Student: The target is GrdX, a protein from Lactobacillales, though this may be just one domain of it. The binder is an antibody Fv.

Target sequence: MKIITNNPLVAKEIDNIPIDFIEGSYRDVLLKAHRDIVENSYALLTHPLSGSIKPNETVYKSIIVAPQKSHSVDMESLVIVEKAIDVYDHFQEMRKTPDWNERILEDFAVVDFHIIQGAISQIQVPPRYL

Starting design: VH: EVQLVESGGGLVKPGGSLKLSCTASGFTSEFDVMSWVRQTPEKRLEWVAFIYLVGDPTYYPDTVKGRFTISRDNAENTLYLQMSSLKSEDTAIYYCAREVDSAREYWGLGTTLTVSS VL: DIQMTQSPSSLSASLGGRVTITCKASQDISKRLAWYQHKPGKGPRLLIHYASLLLPGIPSRFSGSGSGRDYSFSISNLEPEDVATYYCLQRKPPRSFGAGTKLELK

Folding the sequences together gives this model.
């Protein structure tokens, strides 16, 4: 599995999962996830939207994907990422992401980092018999 | 199993207003999409409104933009279509549809709107 | 809004035969195209998503292809239950349908 992210805090602090770092926008992260799903048979392990943060408020997003054994497109992942791009574009049409100062950008980076760190913990629980 | 039941159709004069309702049973997800789709007497289909349940962005084609408003009530698990400035061209069977993350779609049986003098 | 031109408006074909329906978009829709089957008294049924991906439970005799603005849909080994009207739908918001193709058996 790998993390697709534009968040430099995630790229800096997470060293045990491959990082696919995107020098670009939230939308560029979504487009890379879409391309990996369609072209490279990846599936989403995390949702590309947050219910708690509007996609025109933050500049940062991290998404965890994993390759499938199947070489077919994962239709559920494709539907989810298509919807996410549509929602992102709609919010950007209503209001562009503000030109945040560095402190607010750092806060958004930390929020994204905590969300993805929690998701990693959920994914990495080993399936062991007790 | 998800079931969708539309209601509120009827006969309305041109220029009038009407509100359609769609009650969903079964399940709810914040990432679903809900829609209104109409079939005209000429058997044409038109996707007249949809709403993403994440953040509630809404979409309308030019044919109804400014006249129709889609909305929802999560507590009642109900979708609405408020229609105003109705025209004879709005005469149709109106279907409610729900799209879930698995690309699965659920459709109601429709409710009929007739706009006539 | 994106306009969809669907052809033909009607088809008549024999059991076991093959038919092809086309849709052309007024602009690039990047494979964001679905195919629906609609029978009287029922809601539309989604058959194909993303131009070529069959939904679970849809027979492999249904197929779709295309990219950019140009898309096609085919049914092989026609069966009696395939009598319906078929629609393309482009899925860039706002969504729009083609005019439909009524399929009848000879």
């Amino acid at each position: 599995m790998k993390i697709i992210t534009n968040n430099p805090l995630v790229a800096k602090e997470i060293d045990n999962i491959p990082i696919d770092f995107i020098e670009g926008s939230y939308r560029d992260v979504l487009l890379k996830a879409h391309r990996d799903i369609v072209e490279n048979s990846y599936a989403l392990l995390t949702h590309p939207l947050s219910g708690s943060i509007k996609p025109n408020e933050t500049v940062y997003k991290s998404i965890i994907v994993a390759p499938q054994k199947s070489h077919s497109v994962d239709m559920e992942s494709l539907v989810i990422v298509e919807k996410a791009i549509d929602v992102y574009d709609h919010f950007q049409e209503m209001r562009k992401t503000p030109d945040w100062n560095e402190r607010i950008l750092e806060d958004f980076a930390v929020v994204d980092f905590h969300i993805i760190q929690g998701a990693i913990s959920q994914i990495q629980v080993p399936p062991r018999y007790l | 199993e998800v079931q969708l039941v539309e209601s509120g159709g009827g006969l309305v004069k041109p220029g009038g207003s009407l509100k359609l309702s769609c009650t969903a049973s079964g399940f709810t997800s914040e990432f679903d999409v809900m829609s209104w789709v109409r079939q005209t007497p000429e058997k044409r289909l038109e996707w007249v409104a949809f709403i993403y349940l994440v953040g509630d962005p809404t979409y309308y084609p030019d044919t109804v933009k400014g006249r129709f408003t889609i909305s929802r009530d999560n507590a009642e698990n109900t979708l609405y279509l408020q229609m105003s400035s109705l025209k004879s061209e709005d005469t149709a069977i109106y279907y409610c549809a729900r799209e879930v993350d698995s690309a699965r779609e659920y459709w109601g049986l429709g409710t009929t709107l007739t706009v006539s003098s | 809004d994106i306009q969809m031109t669907q052809s033909p408006s009607s088809l008549s074909a024999s059991l076991g035969g093959r038919v092809t329906i086309t849709c052309k978009a007024s602009q690039d829709i990047s494979k964001r195209l679905a195919w629906y089957q609609h029978k009287p008294g029922k809601g539309p049924r989604l058959l194909i998503h993303y131009a070529s991906l069959l939904l679970p439970g849809i027979p492999s005799r249904f197929s779709g292809s295309g990219s950019g603005r140009d898309y096609s849909f085919s049914i092989s080994n026609l069966e009696p239950e395939d009598v319906a009207t078929y629609y393309c739908l482009q899925r860039k918001p706002p969504r729009s349908f083609g005019a439909g193709t009524k399929l009848e058996l000879k």

Where does the Fv sit?

Tutor: Mainly on a helical stretch of the target from M75 to M94, with H34 and V38 nearby and a loop running from H47 to P55. Numbering is sequential along each chain, and binder residues are marked VH or VL. All structures and binding effects here are computed predictions, not experimental measurements.

Student: What does VH Y59→L / VL R32→P do?

Tutor: Predicted affinity falls sharply, and the model cannot place the Fv reliably. In the starting design, VH Y59 rests on target H90 and hydrogen-bonds to the D86 backbone, while VL R32 forms salt bridges with target E82 and D86. Neither replacement can make those polar bonds, so either could be responsible.

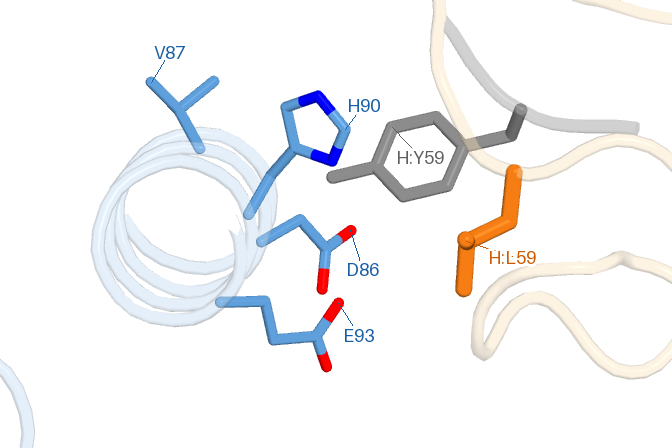
VH Y59→L overlaid on the earlier pose near target D86, V87, H90 and E93, with the old side chain gray, the new one orange and target residues blue. Dashes in these pictures mark polar contacts in a single prediction; a bond that most other predictions lack is treated as absent in the text.

Student: And VL Y50→H?

Tutor: It brings a large fall in predicted affinity, with no dependable pose. This CDR-L2 tyrosine lies against target V38 and L78. Histidine is smaller and more polar, and probably covers that hydrophobic patch poorly.

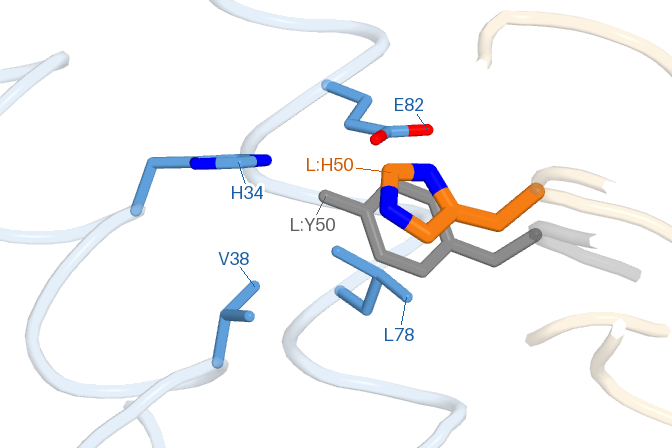
VL Y50→H beside target H34, V38, L78 and E82.

Student: How about VH D101→I / VL P93→K?

Tutor: Predicted affinity falls steeply, and the pose is uncertain. VH D101, in CDR-H3, touches target I80 but sits near the like-charged E76, and VL P93, in CDR-L3, rests on target D86. Removing a repulsion and offering an acid a lysine both sound attractive, but lost polar character or proline rigidity may cost more.

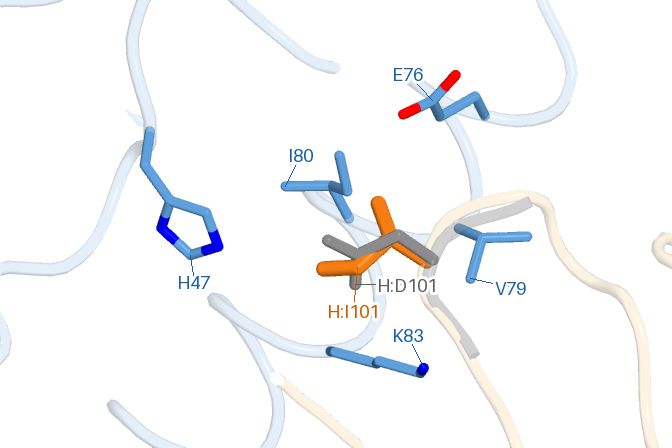
VH D101→I overlaid on the earlier pose, near target H47, E76, I80 and K83.

Student: What happens with VH P57→T / VL P93→N?

Tutor: Predicted affinity falls heavily, without a settled pose. VH P57, in CDR-H2, lies against target V87, H90 and F91, a largely nonpolar surface that may suit threonine poorly. VL P93, which contacts target D86, is replaced again, so the blame cannot be divided.

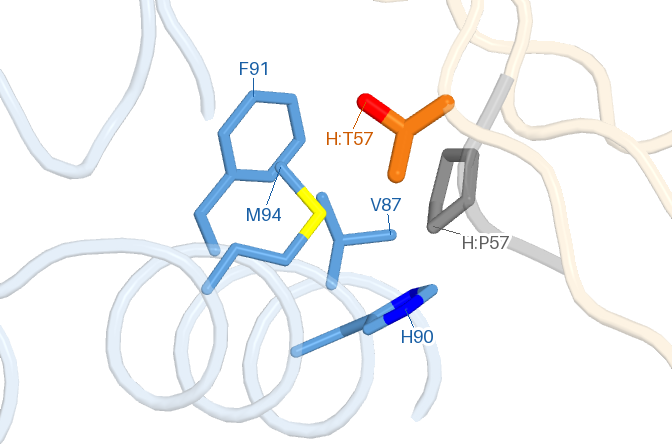
VH P57→T beside target V87, H90, F91 and M94.

Student: And VH S29→D / P57→L?

Tutor: Predicted affinity rises, making this the current lead. VH L57 meets the same target V87, H90 and F91, perhaps fitting them better than proline, and VH Y59 gains a hydrogen bond to H90. VH position 29 has no lasting contact before or after. Leucine is the more obvious explanation, but its effect is not isolated.

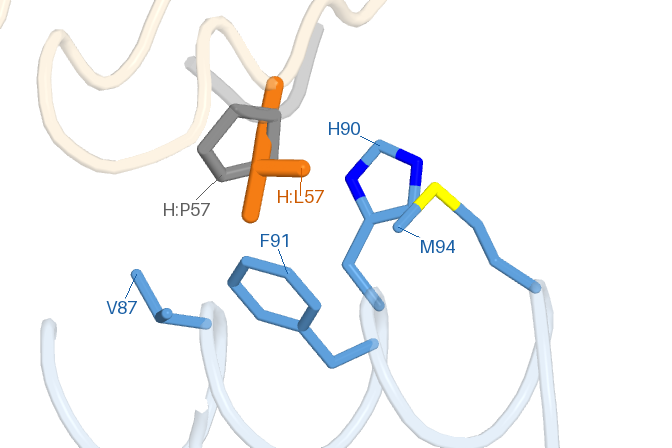
VH P57→L beside target V87, H90, F91 and M94.

Student: On that lead, what does VL Y50→I do?

Tutor: There is a sharp fall in predicted affinity, and no reliable placement. The lead's tyrosine spans target H34, V38 and L78. Isoleucine is hydrophobic but short and branched, which suggests that this patch needs the ring's breadth and reach.

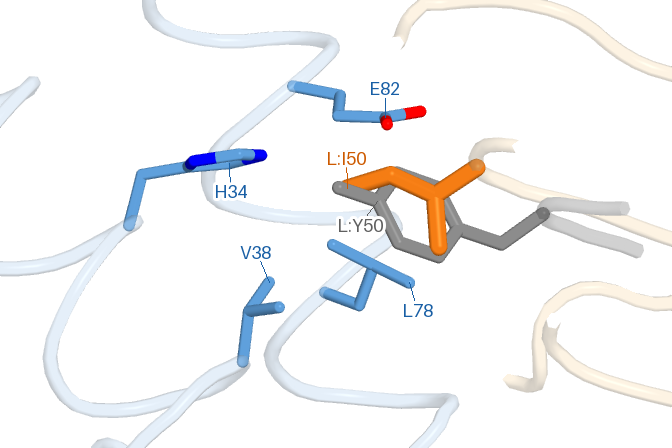
VL Y50→I beside target H34, V38, L78 and E82.

Student: What about VH Y59→R / VL Y50→R?

Tutor: Predicted affinity falls a long way, leaving the pose unresolved. The variant removes both the VH tyrosine that hydrogen-bonds to target D86 and H90 and the VL tyrosine covering H34, V38 and L78. Flexible, charged arginines probably replace those rings poorly.

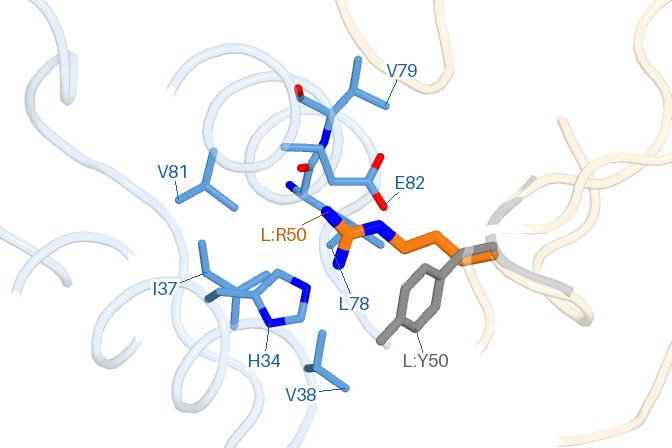
VL Y50→R overlaid on the earlier pose, near target H34, V38, L78 and E82.

Student: How does VH F31→Y / G55→Y fare?

Tutor: Predicted affinity rises, and both substitutions enter the current lead. VH G55 only grazed target F91. Tyrosine there lies against P55, V87 and F91 and hydrogen-bonds to the backbone of S50 and I53, bridging the target's loop and helix. VH Y31, in CDR-H1, keeps target H47 but loses L49. The new bridge seems the likelier contributor, though the two are not separated.

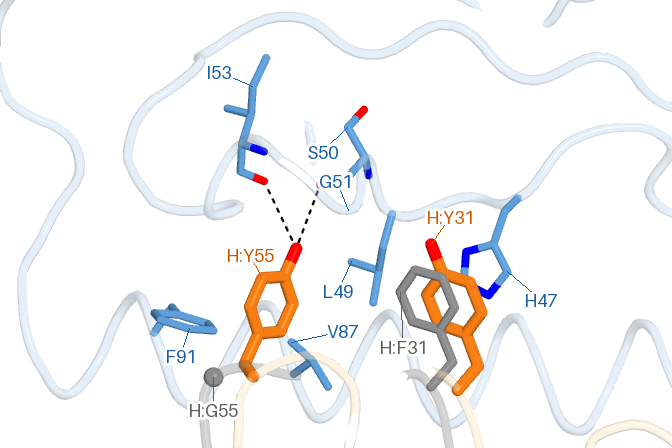
VH G55→Y / F31→Y among target H47, L49, S50, I53, V87 and F91.

Student: And VH V54→I?

Tutor: Predicted affinity is essentially unchanged, so valine stays. Isoleucine reaches target L49, where valine had no lasting contact, but VH Y55 loses its bond to the S50 backbone. The two effects may cancel.

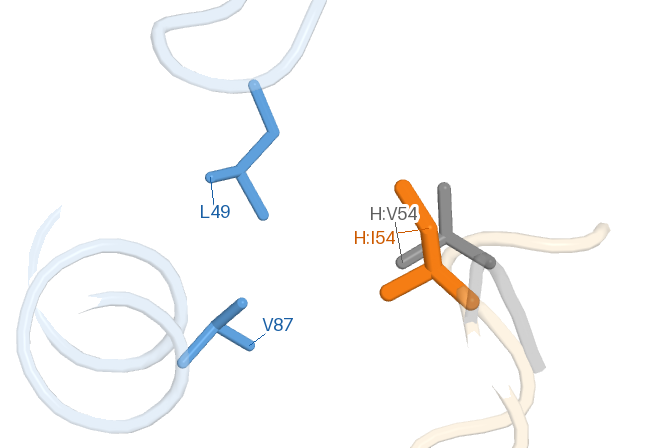
VH V54→I beside target L49 and V87.

Student: What comes of VH Y52→G / S102→A?

Tutor: A large fall in predicted affinity, with no trustworthy pose. VH Y52 lies along target K83, D86 and V87 and hydrogen-bonds to D86, whereas VH S102 only brushes E76. Stripping away the ring is the more plausible cause, since glycine would leave a gap.

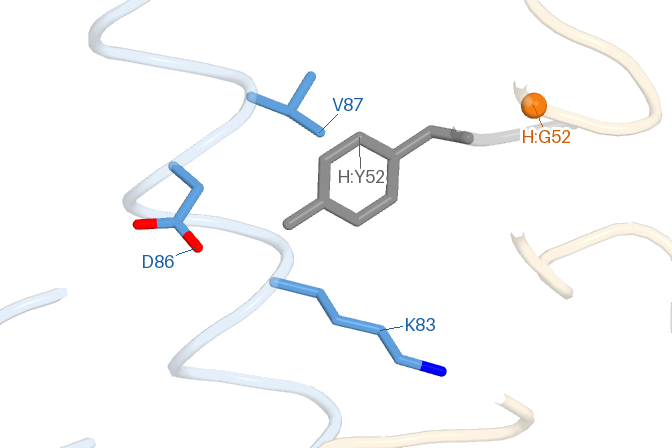
VH Y52→G overlaid on the earlier pose, near target K83, D86 and V87.

Student: What about VH A103→G?

Tutor: Predicted affinity rises, and this becomes the current lead. Alanine pressed against target M75, while glycine only skims M75 and V79. Elsewhere, VH D101 gains a hydrogen bond to target H47, the VH T58 backbone gains one to H90, and VH Y31 reaches L49. VH Y52 loses its contacts with D86, and VH Y55 its bond to S50. Removing the methyl group may let the Fv settle differently, to its net benefit.

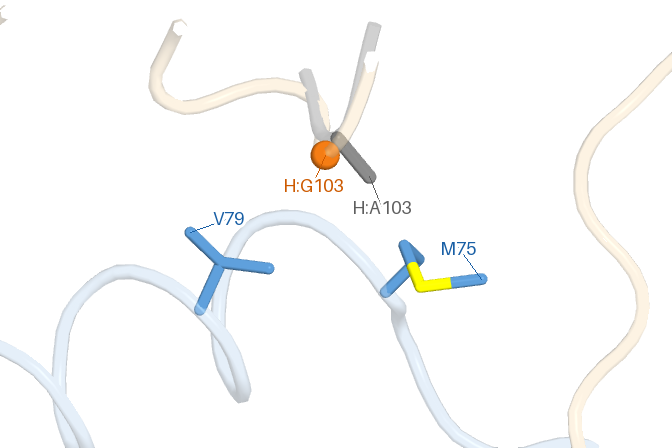
VH A103→G beside target M75 and V79.

Student: And VH T58→S / G103→K?

Tutor: Predicted affinity falls markedly. VH S58 loses the backbone bond to target H90, and VH K103 finds no stable partner. The VH D101 bond to H47 and the VH Y31 contact with L49 also go, although VH Y52 and Y55 recover their bonds to D86 and S50. The shifts that came with glycine are reversed, perhaps because lysine needs too much room.

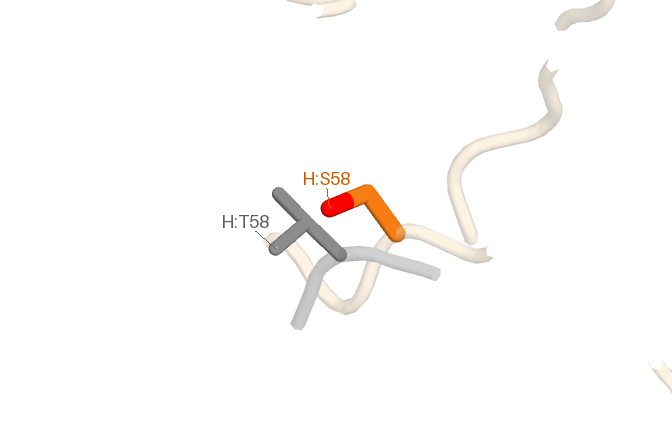
VH T58→S, with no target residue close enough to be drawn.

Student: What does VL Y50→R / R91→A do?

Tutor: The fall in predicted affinity is large. VL R50 keeps target L78 and forms a salt bridge with E82, but gives up H34 and V38, and VH T58 loses its bond to H90. VL position 91 only grazes target D86 either way. Alanine may contribute, but the new salt bridge does not appear to compensate for the missing ring.

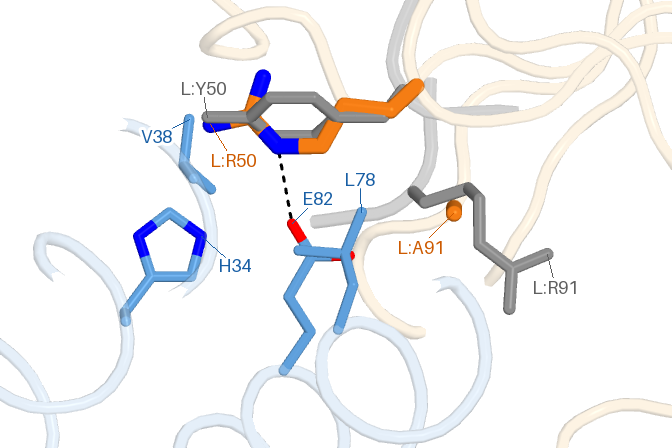
VL Y50→R / R91→A with target H34, V38, L78 and E82.

Student: How about VH V54→L / S102→T?

Tutor: Predicted affinity holds about level, and the lead stands. Leucine makes fuller contact with target L49, while threonine, like serine, only brushes M75 and E76. VH D101 loses both its contact with target E76 and the associated repulsion. These small adjustments bring no evident net gain.

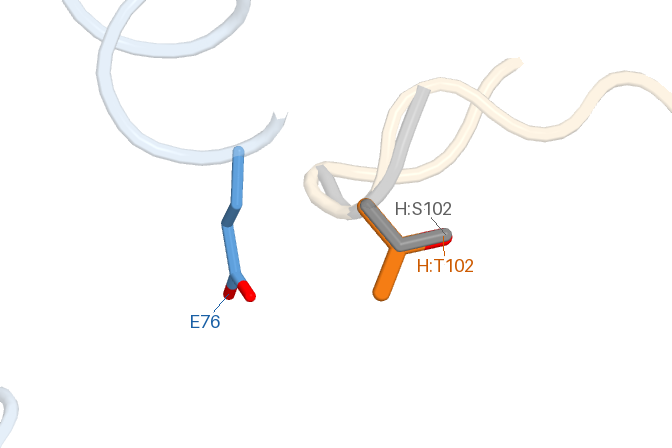
VH S102→T beside target E76.

Student: And VH Y52→D / G103→A?

Tutor: Predicted affinity falls. Aspartate loses the tyrosine's contact with target K83 and hardly reaches V87. Alanine fits against M75 and V79, but the VH T58 bond to H90 and the VH D101 bond to H47 disappear, while VH Y59 gains one to H90. Alanine already fared worse than glycine on its own, so aspartate's share is unclear.

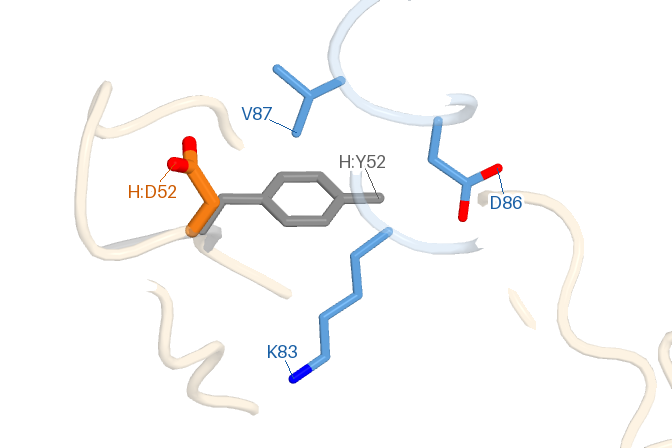
VH Y52→D beside target K83, D86 and V87.

Student: What happens with VH V54→I / VL S30→D?

Tutor: Predicted affinity stays much the same, so neither is kept. Isoleucine only grazes target L49, as valine does, and VL position 30 remains without a lasting contact. The repulsion between VH D101 and target E76 eases, with no apparent benefit.

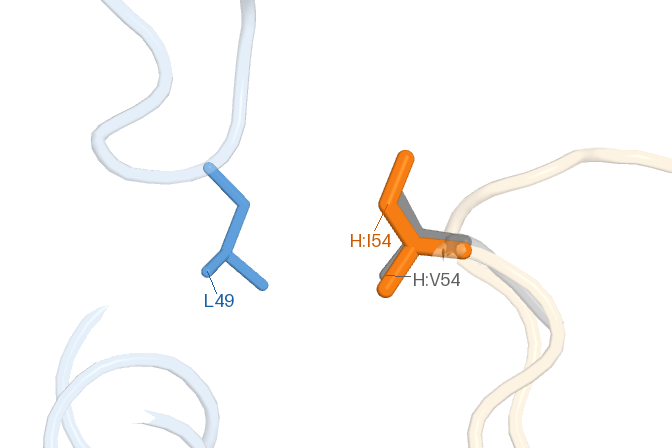
VH V54→I beside target L49.

Student: And VH L57→F / D101→N?

Tutor: Predicted affinity falls. Phenylalanine adds target M94 to the leucine's contacts, but VH Y55 loses K54 and P55, and VH Y31 loses L49. Asparagine removes the repulsion with E76, yet gives up the bond to H47 and trades a salt bridge with K83 for a hydrogen bond. VH Y52 and Y59 regain bonds to D86 and H90. Either the lost charge or the larger ring could tip the balance.

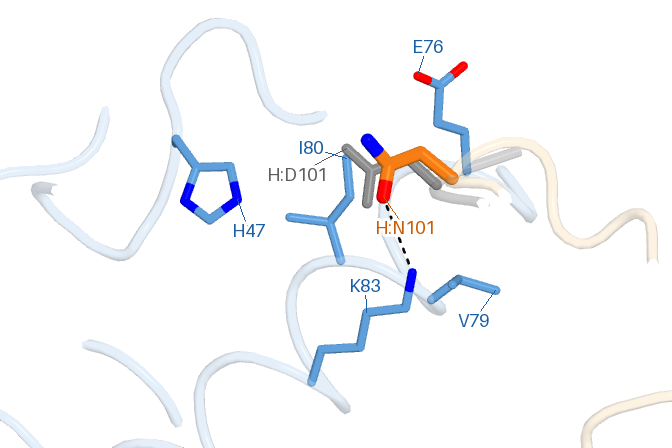
VH D101→N beside target H47, E76, I80 and K83.

Student: Which design comes out best overall?

Tutor: The one carrying VH S29→D / F31→Y / G55→Y / P57→L / A103→G, with VL unchanged. Its predicted affinity is far above that of the start, and its interface is modelled with confidence.

Final design: VH: EVQLVESGGGLVKPGGSLKLSCTASGFTDEYDVMSWVRQTPEKRLEWVAFIYLVYDLTYYPDTVKGRFTISRDNAENTLYLQMSSLKSEDTAIYYCAREVDSGREYWGLGTTLTVSS VL: DIQMTQSPSSLSASLGGRVTITCKASQDISKRLAWYQHKPGKGPRLLIHYASLLLPGIPSRFSGSGSGRDYSFSISNLEPEDVATYYCLQRKPPRSFGAGTKLELK

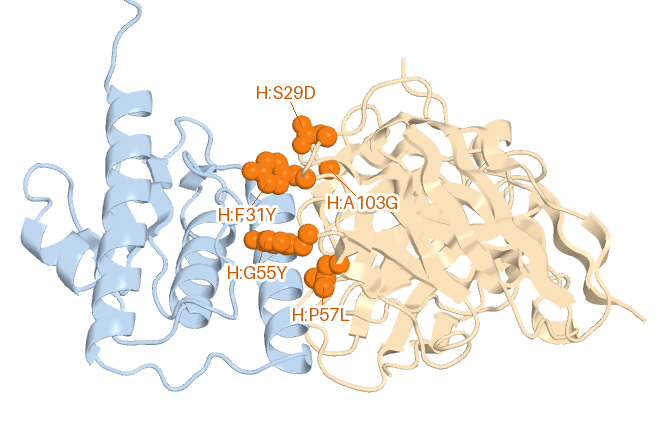
The final complex, with the target pale blue, the binder pale orange and side chains that differ from the start as orange spheres.

Student: So what does this target want from a binder?

Tutor: The predictions favor broad aromatic and hydrophobic coverage. The clearest case is tyrosine at VL 50, over target H34, V38 and L78. In VH, they favor Y52 along target K83 and V87, Y55 between the loop and F91, L57 against V87, H90 and F91, Y59 on H90, and Y31 at H47 and L49. Most of this VH evidence comes from paired substitutions.

The favored design also matches charges, with VL R32 facing target E82 and D86, and VH D101 facing K83 and H47 despite nearby E76. Beside target M75 and V79, glycine is preferred at VH 103, while VH 54 accepts valine, isoleucine or leucine.

The predictions argue against replacing VL Y50, removing the rings at VH 52 and 59, or adding bulk at VH 103. They also suggest caution with VL P93, and with trading established contacts for one appealing salt bridge.